# Changing a minibinder against CitT, step by step

The target is the response regulatory domain of the transcriptional regulatory protein CitT from Halalkalibacterium halodurans.

Target sequence: KVLIIEDDFRVAQIQEQMVNDHPYFHVISTCRTGGEALDYLSEKAAALDLILLDVYIPDVKGLELLWAIREKFRDVDIMMVTAAKEVDTVQEALRGGIIDYLLKPVQKEVLHQRLDAYV

Starting binder: QRRLKFNRPLFLSFLVPDGGEQRPFTGRRIIKTEEEGDALVKAFIAVVRAYEENPDLTIDEAKELFDERYEELIEEANQ

The predicted pose of the binder on its target:
Amino acid sequence: KVLIIEDDFRVAQIQEQMVNDHPYFHVISTCRTGGEALDYLSEKAAALDLILLDVYIPDVKGLELLWAIREKFRDVDIMMVTAAKEVDTVQEALRGGIIDYLLKPVQKEVLHQRLDAYV
Amino acid sequence: QRRLKFNRPLFLSFLVPDGGEQRPFTGRRIIKTEEEGDALVKAFIAVVRAYEENPDLTIDEAKELFDERYEELIEEANQ
């Protein structure tokens, strides 16, 4: 079960279709802001296996959302899907315990390859 | 104390030009230390930057750059 955190509705829809085309993964919700994501996680984190997280979310500076998630919801895995390509940003995400860092745009085949490795 | 997940290679990816098509370039290594993680990220981003400056860079050249940069950074970290 997958949560998408992405502020751009069109990008989120594309990611949702890619995930839902995979036989073993399904998107159960999409959040457009950090506050919305944290509210969802406070209620539903135990139901989730994976988060697709963008760095550039309007109400969050840098990787503050990643660290907030890690502080409170340590059992869920995080895959970064983002346009952010600064060394410091990627290094900080890695230290936050992500499993993958995929620079946008992402091909469905790459996403599925990574989802297969997760299983 | 561990900050990174073991038993799974870290996977970083971006799309590069390949004959008018897009194809993934993947930076991956099994990471056991923070220094290895830092080197992996720096080597991966070096390839990203190289393609920004030269979109005609070949995949083989990108792999050589990645491997060379990664090994250089690991040697520097080992004093």
């Amino acid at each position: 079960k997958v949560l998408i955190i992405e502020d751009d509705f069109r990008v989120a829809q594309i990611q949702e279709q890619m995930v839902n085309d995979h036989p073993y993964f399904h998107v159960i919700s999409t959040c457009r802001t950090g506050g919305e994501a944290l509210d969802y996680l406070s209620e539903k984190a135990a139901a989730l296996d994976l988060i697709l997280l963008d760095v550039y979310i309007p109400d969050v500076k840098g990787l503050e959302l990643l660290w907030a998630i890690r502080e409170k919801f340590r059992d869920v895995d995080i895959m970064m899907v983002t346009a952010a390509k600064e060394v410091d940003t990627v290094q900080e995400a890695l230290r936050g315990g992500i499993i993958d860092y995929l620079l946008k745009p992402v091909q469905k085949e790459v996403l599925h390859q990574r989802l297969d490795a997760y299983v | 104390q561990r900050r990174l997940k073991f038993n799974r290679p870290l996977f970083l990816s971006f799309l590069v030009p390949d004959g008018g098509e897009q194809r993934p370039f993947t930076g991956r290594r099994i990471i056991k230390t923070e220094e290895e993680g830092d080197a992996l990220v720096k080597a991966f981003i070096a390839v990203v930057r190289a393609y920004e400056e030269n979109p005609d860079l070949t995949i083989d050249e990108a792999k050589e750059l990645f491997d060379e940069r990664y090994e250089e950074l690991i040697e520097e970290a080992n004093q």

All structures here, and every judgment of whether a change helps, hurts or preserves binding, are computed rather than measured.

## Step 1: L4E/I45D

The template, meaning the best design so far, is initially the starting binder. Its loop residue Leu4 rests on target Leu94, and Ile45, in its first helix, lies against target Lys85 and Val87.

The pair is predicted to destabilize the complex and is dropped. No reliable binding pose emerges. Both changes put a negative charge beside a hydrophobic side chain, so either could be responsible.

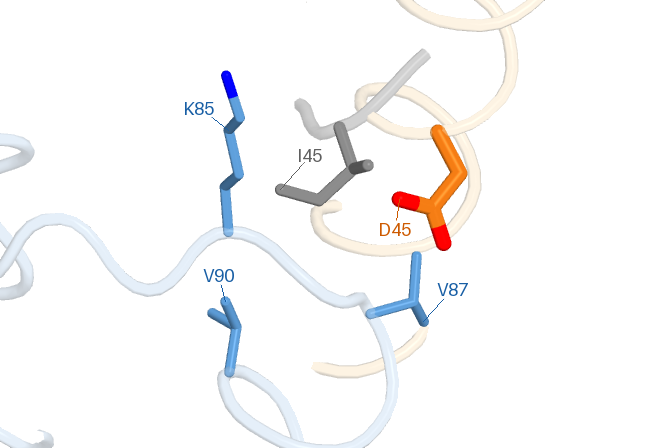
I45D overlaid on the template's pose near target Lys85, Val87 and Val90, with the old side chain gray, the new one orange and target residues blue. These views use one predicted model apiece and draw its polar contacts as dashes; the description keeps to bonds found in a majority of the models.

## Step 2: L4I

This time binder Leu4, the neighbor of target Leu94, becomes its isomer isoleucine.

Predicted affinity is about the same, so the template stays. Ile4 keeps the Leu94 contact and also reaches target Arg95, suggesting that either hydrophobic shape fits.

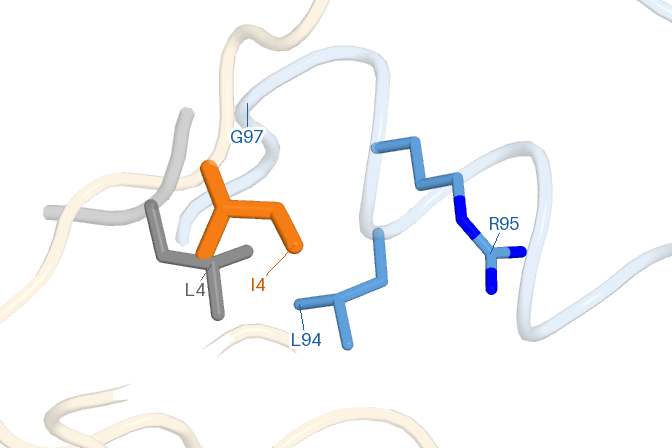
L4I beside target Leu94, Arg95 and Gly97.

## Step 3: R3K/F14Y/Q22K/R23A

Binder loop residue Arg3 grazes target Trp67, Arg95 and Gly97, while Phe14, in the first strand, sits on target Leu103. In the second strand, Gln22 makes a backbone hydrogen bond with target Gln107, which Arg23 only brushes.

The calculation disfavors the set, and it is discarded. The model finds no convincing pose. Tyrosine's hydroxyl may suit Leu103 poorly, but the changes cannot be separated.

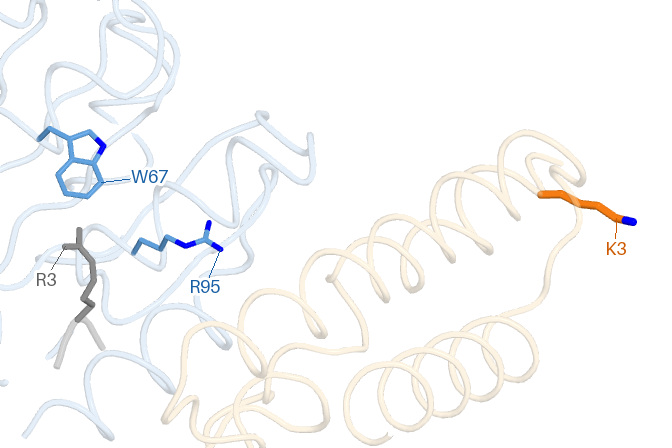
R3K overlaid on the template's pose near target Trp67 and Arg95.

## Step 4: F11K

Binder Phe11, in the first strand, pairs its backbone with target Tyr101 and sets its ring against target Leu102, Val110 and Arg114.

Predicted affinity is lower, and Phe11 stays. The variant has no dependable pose. Lysine probably fails to replace the ring's packing, and it brings positive charge toward Arg114.

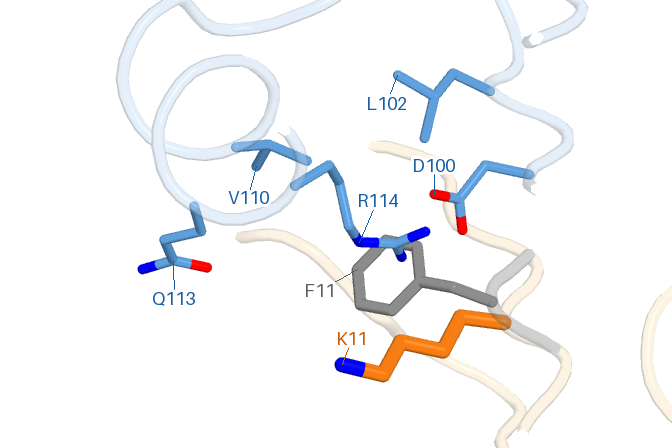
F11K with target Asp100, Leu102, Val110, Gln113 and Arg114.

## Step 5: L12V/L15Y

In the same binder strand, Leu12 contacts target Tyr101, and Leu15 contacts target Pro105 and Gln107.

The modelled interface deteriorates, so both leucines remain. With the pose uncertain, the cause is a guess: valine may be too short, or tyrosine too bulky.

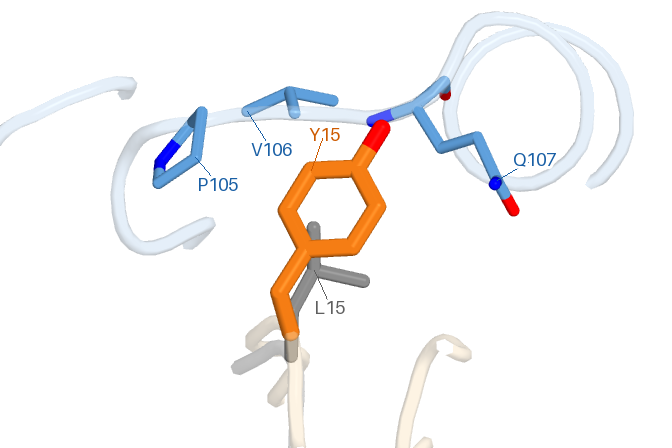
L15Y near target Pro105, Val106 and Gln107.

## Step 6: R3F/Q22E

Binder Arg3 has only glancing contact with target Trp67, Arg95 and Gly97. Binder Gln22 has its backbone hydrogen bond with target Gln107.

The pair is predicted to stabilize the complex greatly and becomes the template. Phe3 settles against target Trp67, Arg70 and Gly96 and forms a backbone hydrogen bond with Arg95. Glu22 keeps the existing bond. A ring plausibly suits this aromatic, positively charged patch better than another arginine, although neither change is tested alone.

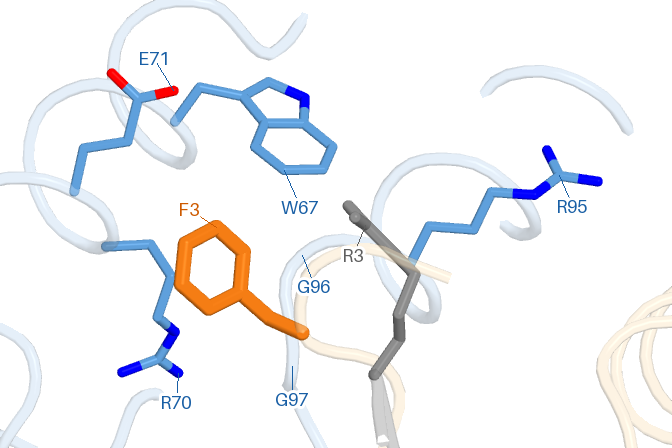
R3F among target Trp67, Arg70, Glu71, Arg95, Gly96 and Gly97.

## Step 7: R2M/F3Q/F14H/R49S

Binder Arg2 skims target Arg95, Phe3 occupies the target's Trp67 patch, and Phe14 covers target Leu103. In the binder helix, Arg49 forms a salt bridge with target Glu86 and hydrogen bonds to the backbone of target Lys85, despite their like charges.

Predicted affinity is far lower, and the set is rejected. No credible pose remains. Replacing both phenylalanines with polar residues is a likely cause, though the other changes may contribute.

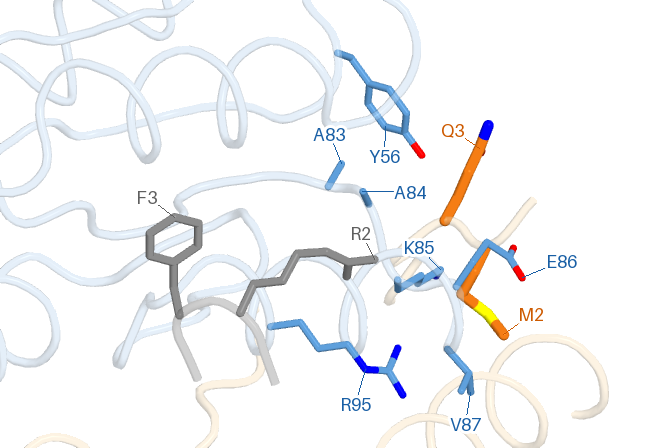
F3Q and R2M overlaid on the template's pose, with target residues including Lys85, Glu86, Val87 and Arg95.

## Step 8: K5R/F11Y/V48T/R49Q

In the template, binder Lys5 lies on target Gly97 and Ile99. Binder Phe11 pairs with the backbone of target Ile99 and Tyr101 and leans on Arg114. In the binder helix, Val48 grazes target Lys85 and Leu103, and Arg49 engages target Lys85 and Glu86.

The calculation has no real preference, so the template stands. Arg5 adds a hydrogen bond to Gly97's backbone but approaches the like-charged target Arg70. Tyr11 preserves the old contacts, Thr48 brushes Leu103, and Gln49 has no lasting partner. The Glu86 salt bridge seems dispensable, unless another change offsets its loss.

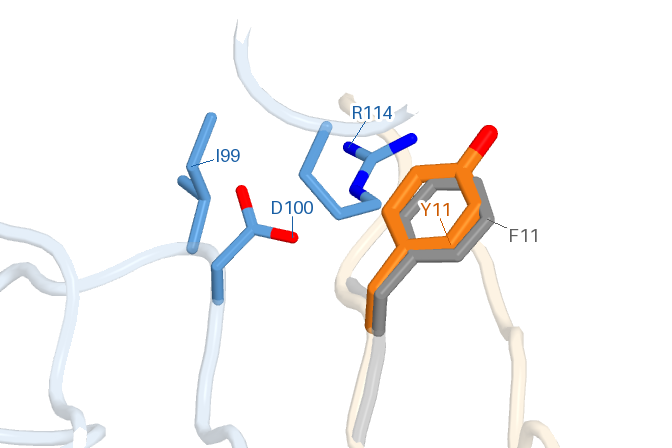
F11Y beside target Ile99, Asp100 and Arg114.

## Step 9: R2Y

Binder Arg2, near the start of the chain, makes only light contact with target Arg95.

The modelled interface is essentially no better or worse, and Arg2 is retained. Tyr2 does lie against Arg95, but packing at this loose end apparently adds little.

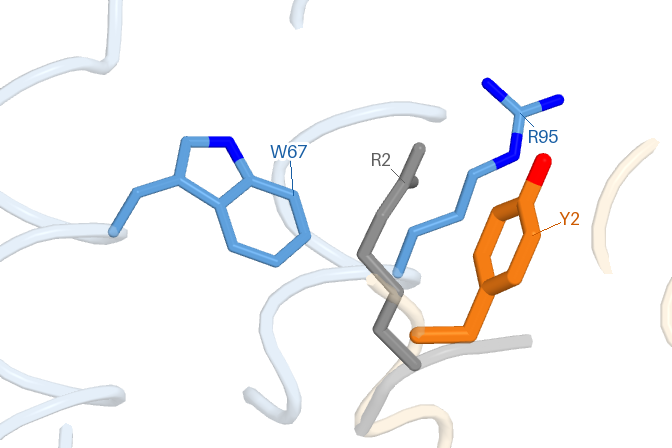
R2Y near target Trp67 and Arg95.

## Step 10: F14K/P24S

Binder Phe14 covers target Leu103, and Pro24, in the binder's second strand, rests on target Val110.

The calculation strongly disfavors this pair, which is set aside. It yields no trustworthy pose. Both changes put polar groups against hydrophobic partners, and losing proline may also loosen the binder's local shape.

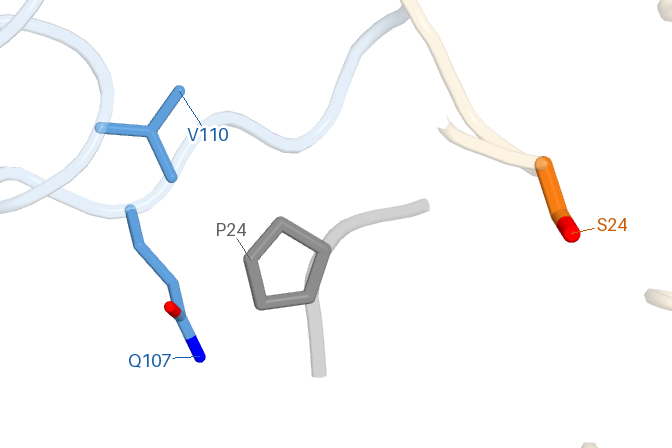
P24S overlaid on the template's pose near target Gln107 and Val110.

## Step 11: L4M/P9F

Binder Leu4 contacts target Leu94 and Arg95, with a backbone hydrogen bond to the latter. Pro9, also in the binder loop, just reaches target Ile99.

These changes are predicted to destabilize the complex severely and are not kept. Met4 still touches Leu94 and Arg95, but Phe9 finds no steady partner. Binder residues 3 and 4 lose their backbone bonds to Arg95, and residues 10 and 11 lose contact with Ile99. Proline may have held the loop in shape, though methionine could share the blame.

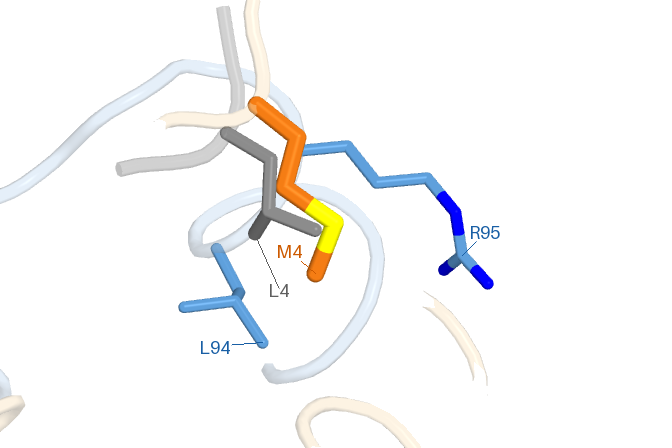
L4M beside target Leu94 and Arg95.

## Step 12: L10I

Binder Leu10, in the first strand, nestles against target Leu94 and Ile99.

Predicted affinity is higher, and this variant becomes the template. Ile10 has the same partners, while binder Leu12 now also reaches target Val90. Isoleucine's branching near the backbone favors strand geometry, which may seat this segment better.

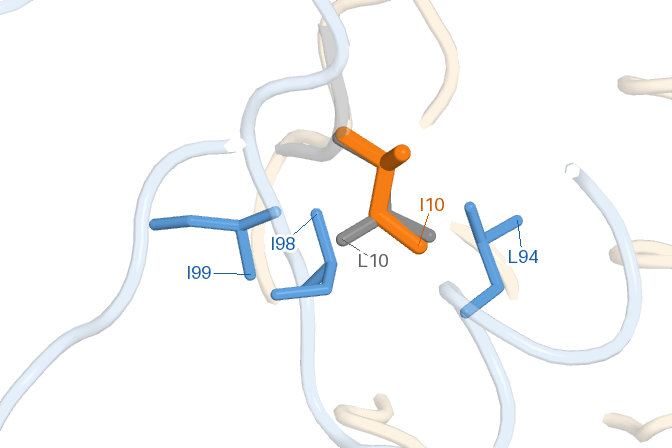
L10I with target Leu94, Ile98 and Ile99.

## Step 13: F11Y/V41A

Binder Phe11 pairs with target Ile99 and Tyr101 and touches Arg114. Val41, in the binder helix, meets target Val87, Val90, Gln91 and Leu94.

Predicted affinity hardly moves, leaving the template in place. Tyr11 again mimics phenylalanine, while Ala41 retains only Val90 and Gln91. Binder Leu12 loses Val90, and binder Ile45 gains target Glu86. The contacts do not explain why reduced packing costs so little.

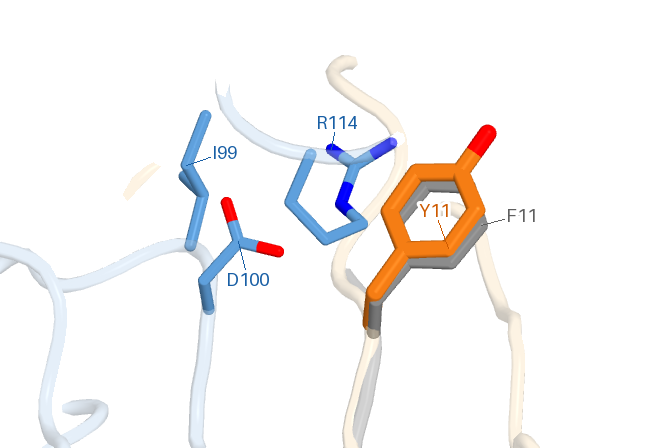
F11Y next to target Ile99, Asp100 and Arg114.

## Step 14: L4I

Binder Leu4, which contacts target Leu94 and Arg95, becomes isoleucine again, now alongside Phe3 and Ile10.

The calculation is about indifferent, and the change is not adopted. Ile4 rests on Leu94 and bonds to Arg95's backbone, while binder Lys5 nears the like-charged target Arg70. The isomers still appear interchangeable.

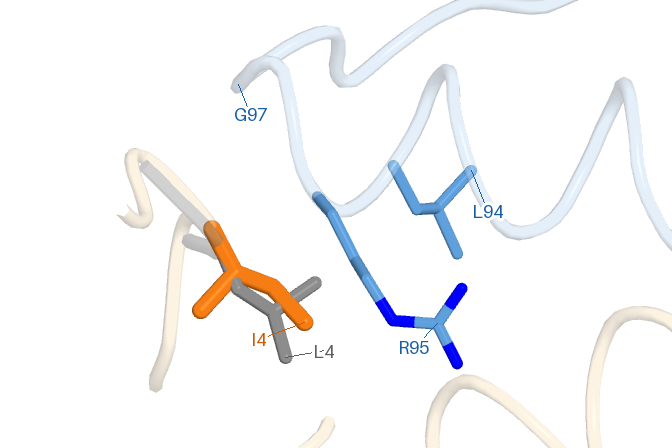
L4I near target Leu94, Arg95 and Gly97.

## Step 15: L4I/F11Y/G37L/K42E

Binder Leu4 touches target Leu94 and Arg95, and Phe11 engages target Ile99, Tyr101 and Arg114. In the binder helix, Gly37 scarcely reaches target Leu94, and Lys42 skims target Val87 and Gln91.

The modelled interface improves, and all four changes enter the template. Leu37 fills space against target Gln91, Leu94 and Arg95, and binder Leu12 gains Leu94. Ile4 contacts only Arg95, while Tyr11 and Glu42 keep their predecessors' contacts. G37L is the likeliest contributor, since leucine adds packing and suits a helix better than glycine, but no variant isolates it.

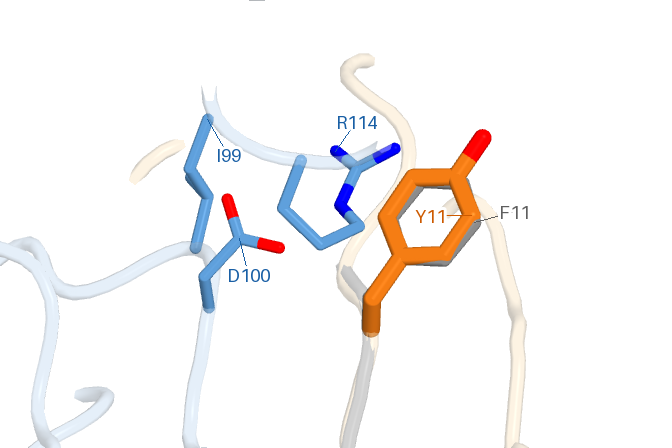
F11Y alongside target Ile99, Asp100 and Arg114.

## Step 16: I4T/E22V

Binder Ile4 rests on target Arg95, and binder Glu22 has a backbone hydrogen bond with target Gln107.

Predicted affinity falls sharply, so the template is kept. Val22 preserves the bond, but Thr4 has no steady contact, and binder Phe3 leaves target Trp67, Arg70 and Gly96. New packing by binder Arg8 on target Ile99, and binder Tyr11 on target Leu102, does not compensate. A hydrophobic residue 4 may help anchor the loop, though losing Glu22 could also matter.

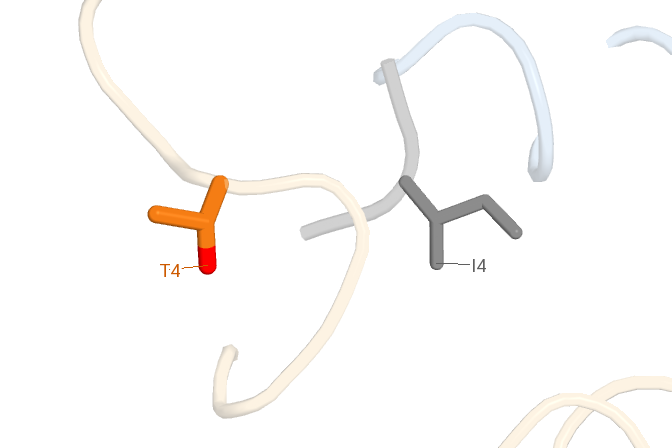
I4T with the old binder overlaid on the new pose, where no target residue is close enough to be drawn.

## The best design

The design from step 15 is best overall, with a confidently modelled interface and much higher predicted affinity than the start. It carries R3F/L4I/L10I/F11Y/Q22E/G37L/K42E.

Final binder: QRFIKFNRPIYLSFLVPDGGEERPFTGRRIIKTEEELDALVEAFIAVVRAYEENPDLTIDEAKELFDERYEELIEEANQ

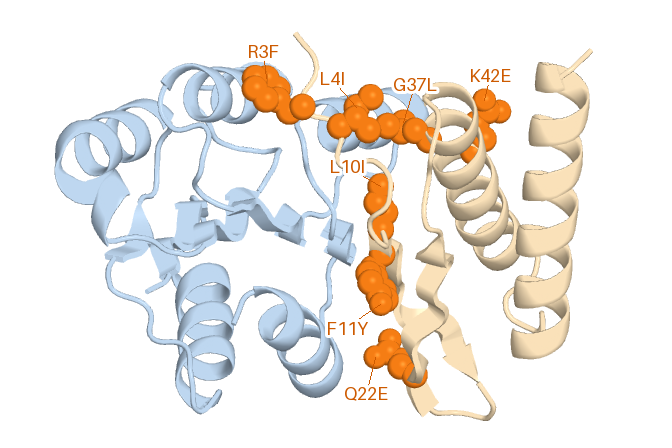
The whole final complex, with the target pale blue, the binder pale orange and side chains that differ from the start as orange spheres.

## What CitT wants from a binder

The predictions favor a binder strand whose residues 11 and 13 pair with the backbone of target Ile99, Tyr101 and Leu103. Its preferred side chains are isoleucine at 10 and an aromatic ring at 11. The best design also keeps Leu12 on target Tyr101, Phe14 on Leu103, Leu15 on Pro105 and Pro24 on Val110.

In the binder loop, the calculation favors phenylalanine at 3, against target Trp67 and Arg70, with leucine or isoleucine at 4. In the helix, it favors a design with Leu37 against target Leu94. Binder Glu34 and Asp38 form salt bridges with target Arg95, and Glu52 with target Lys85, although these are never varied. Binder positions 2, 41 and 49 appear more forgiving.

Lysine at binder position 11 is predicted to be harmful. Polar replacements at 3, 4, 14, 24 and 45, and the loss of Pro9, also look worth avoiding, though that evidence comes only from combined changes.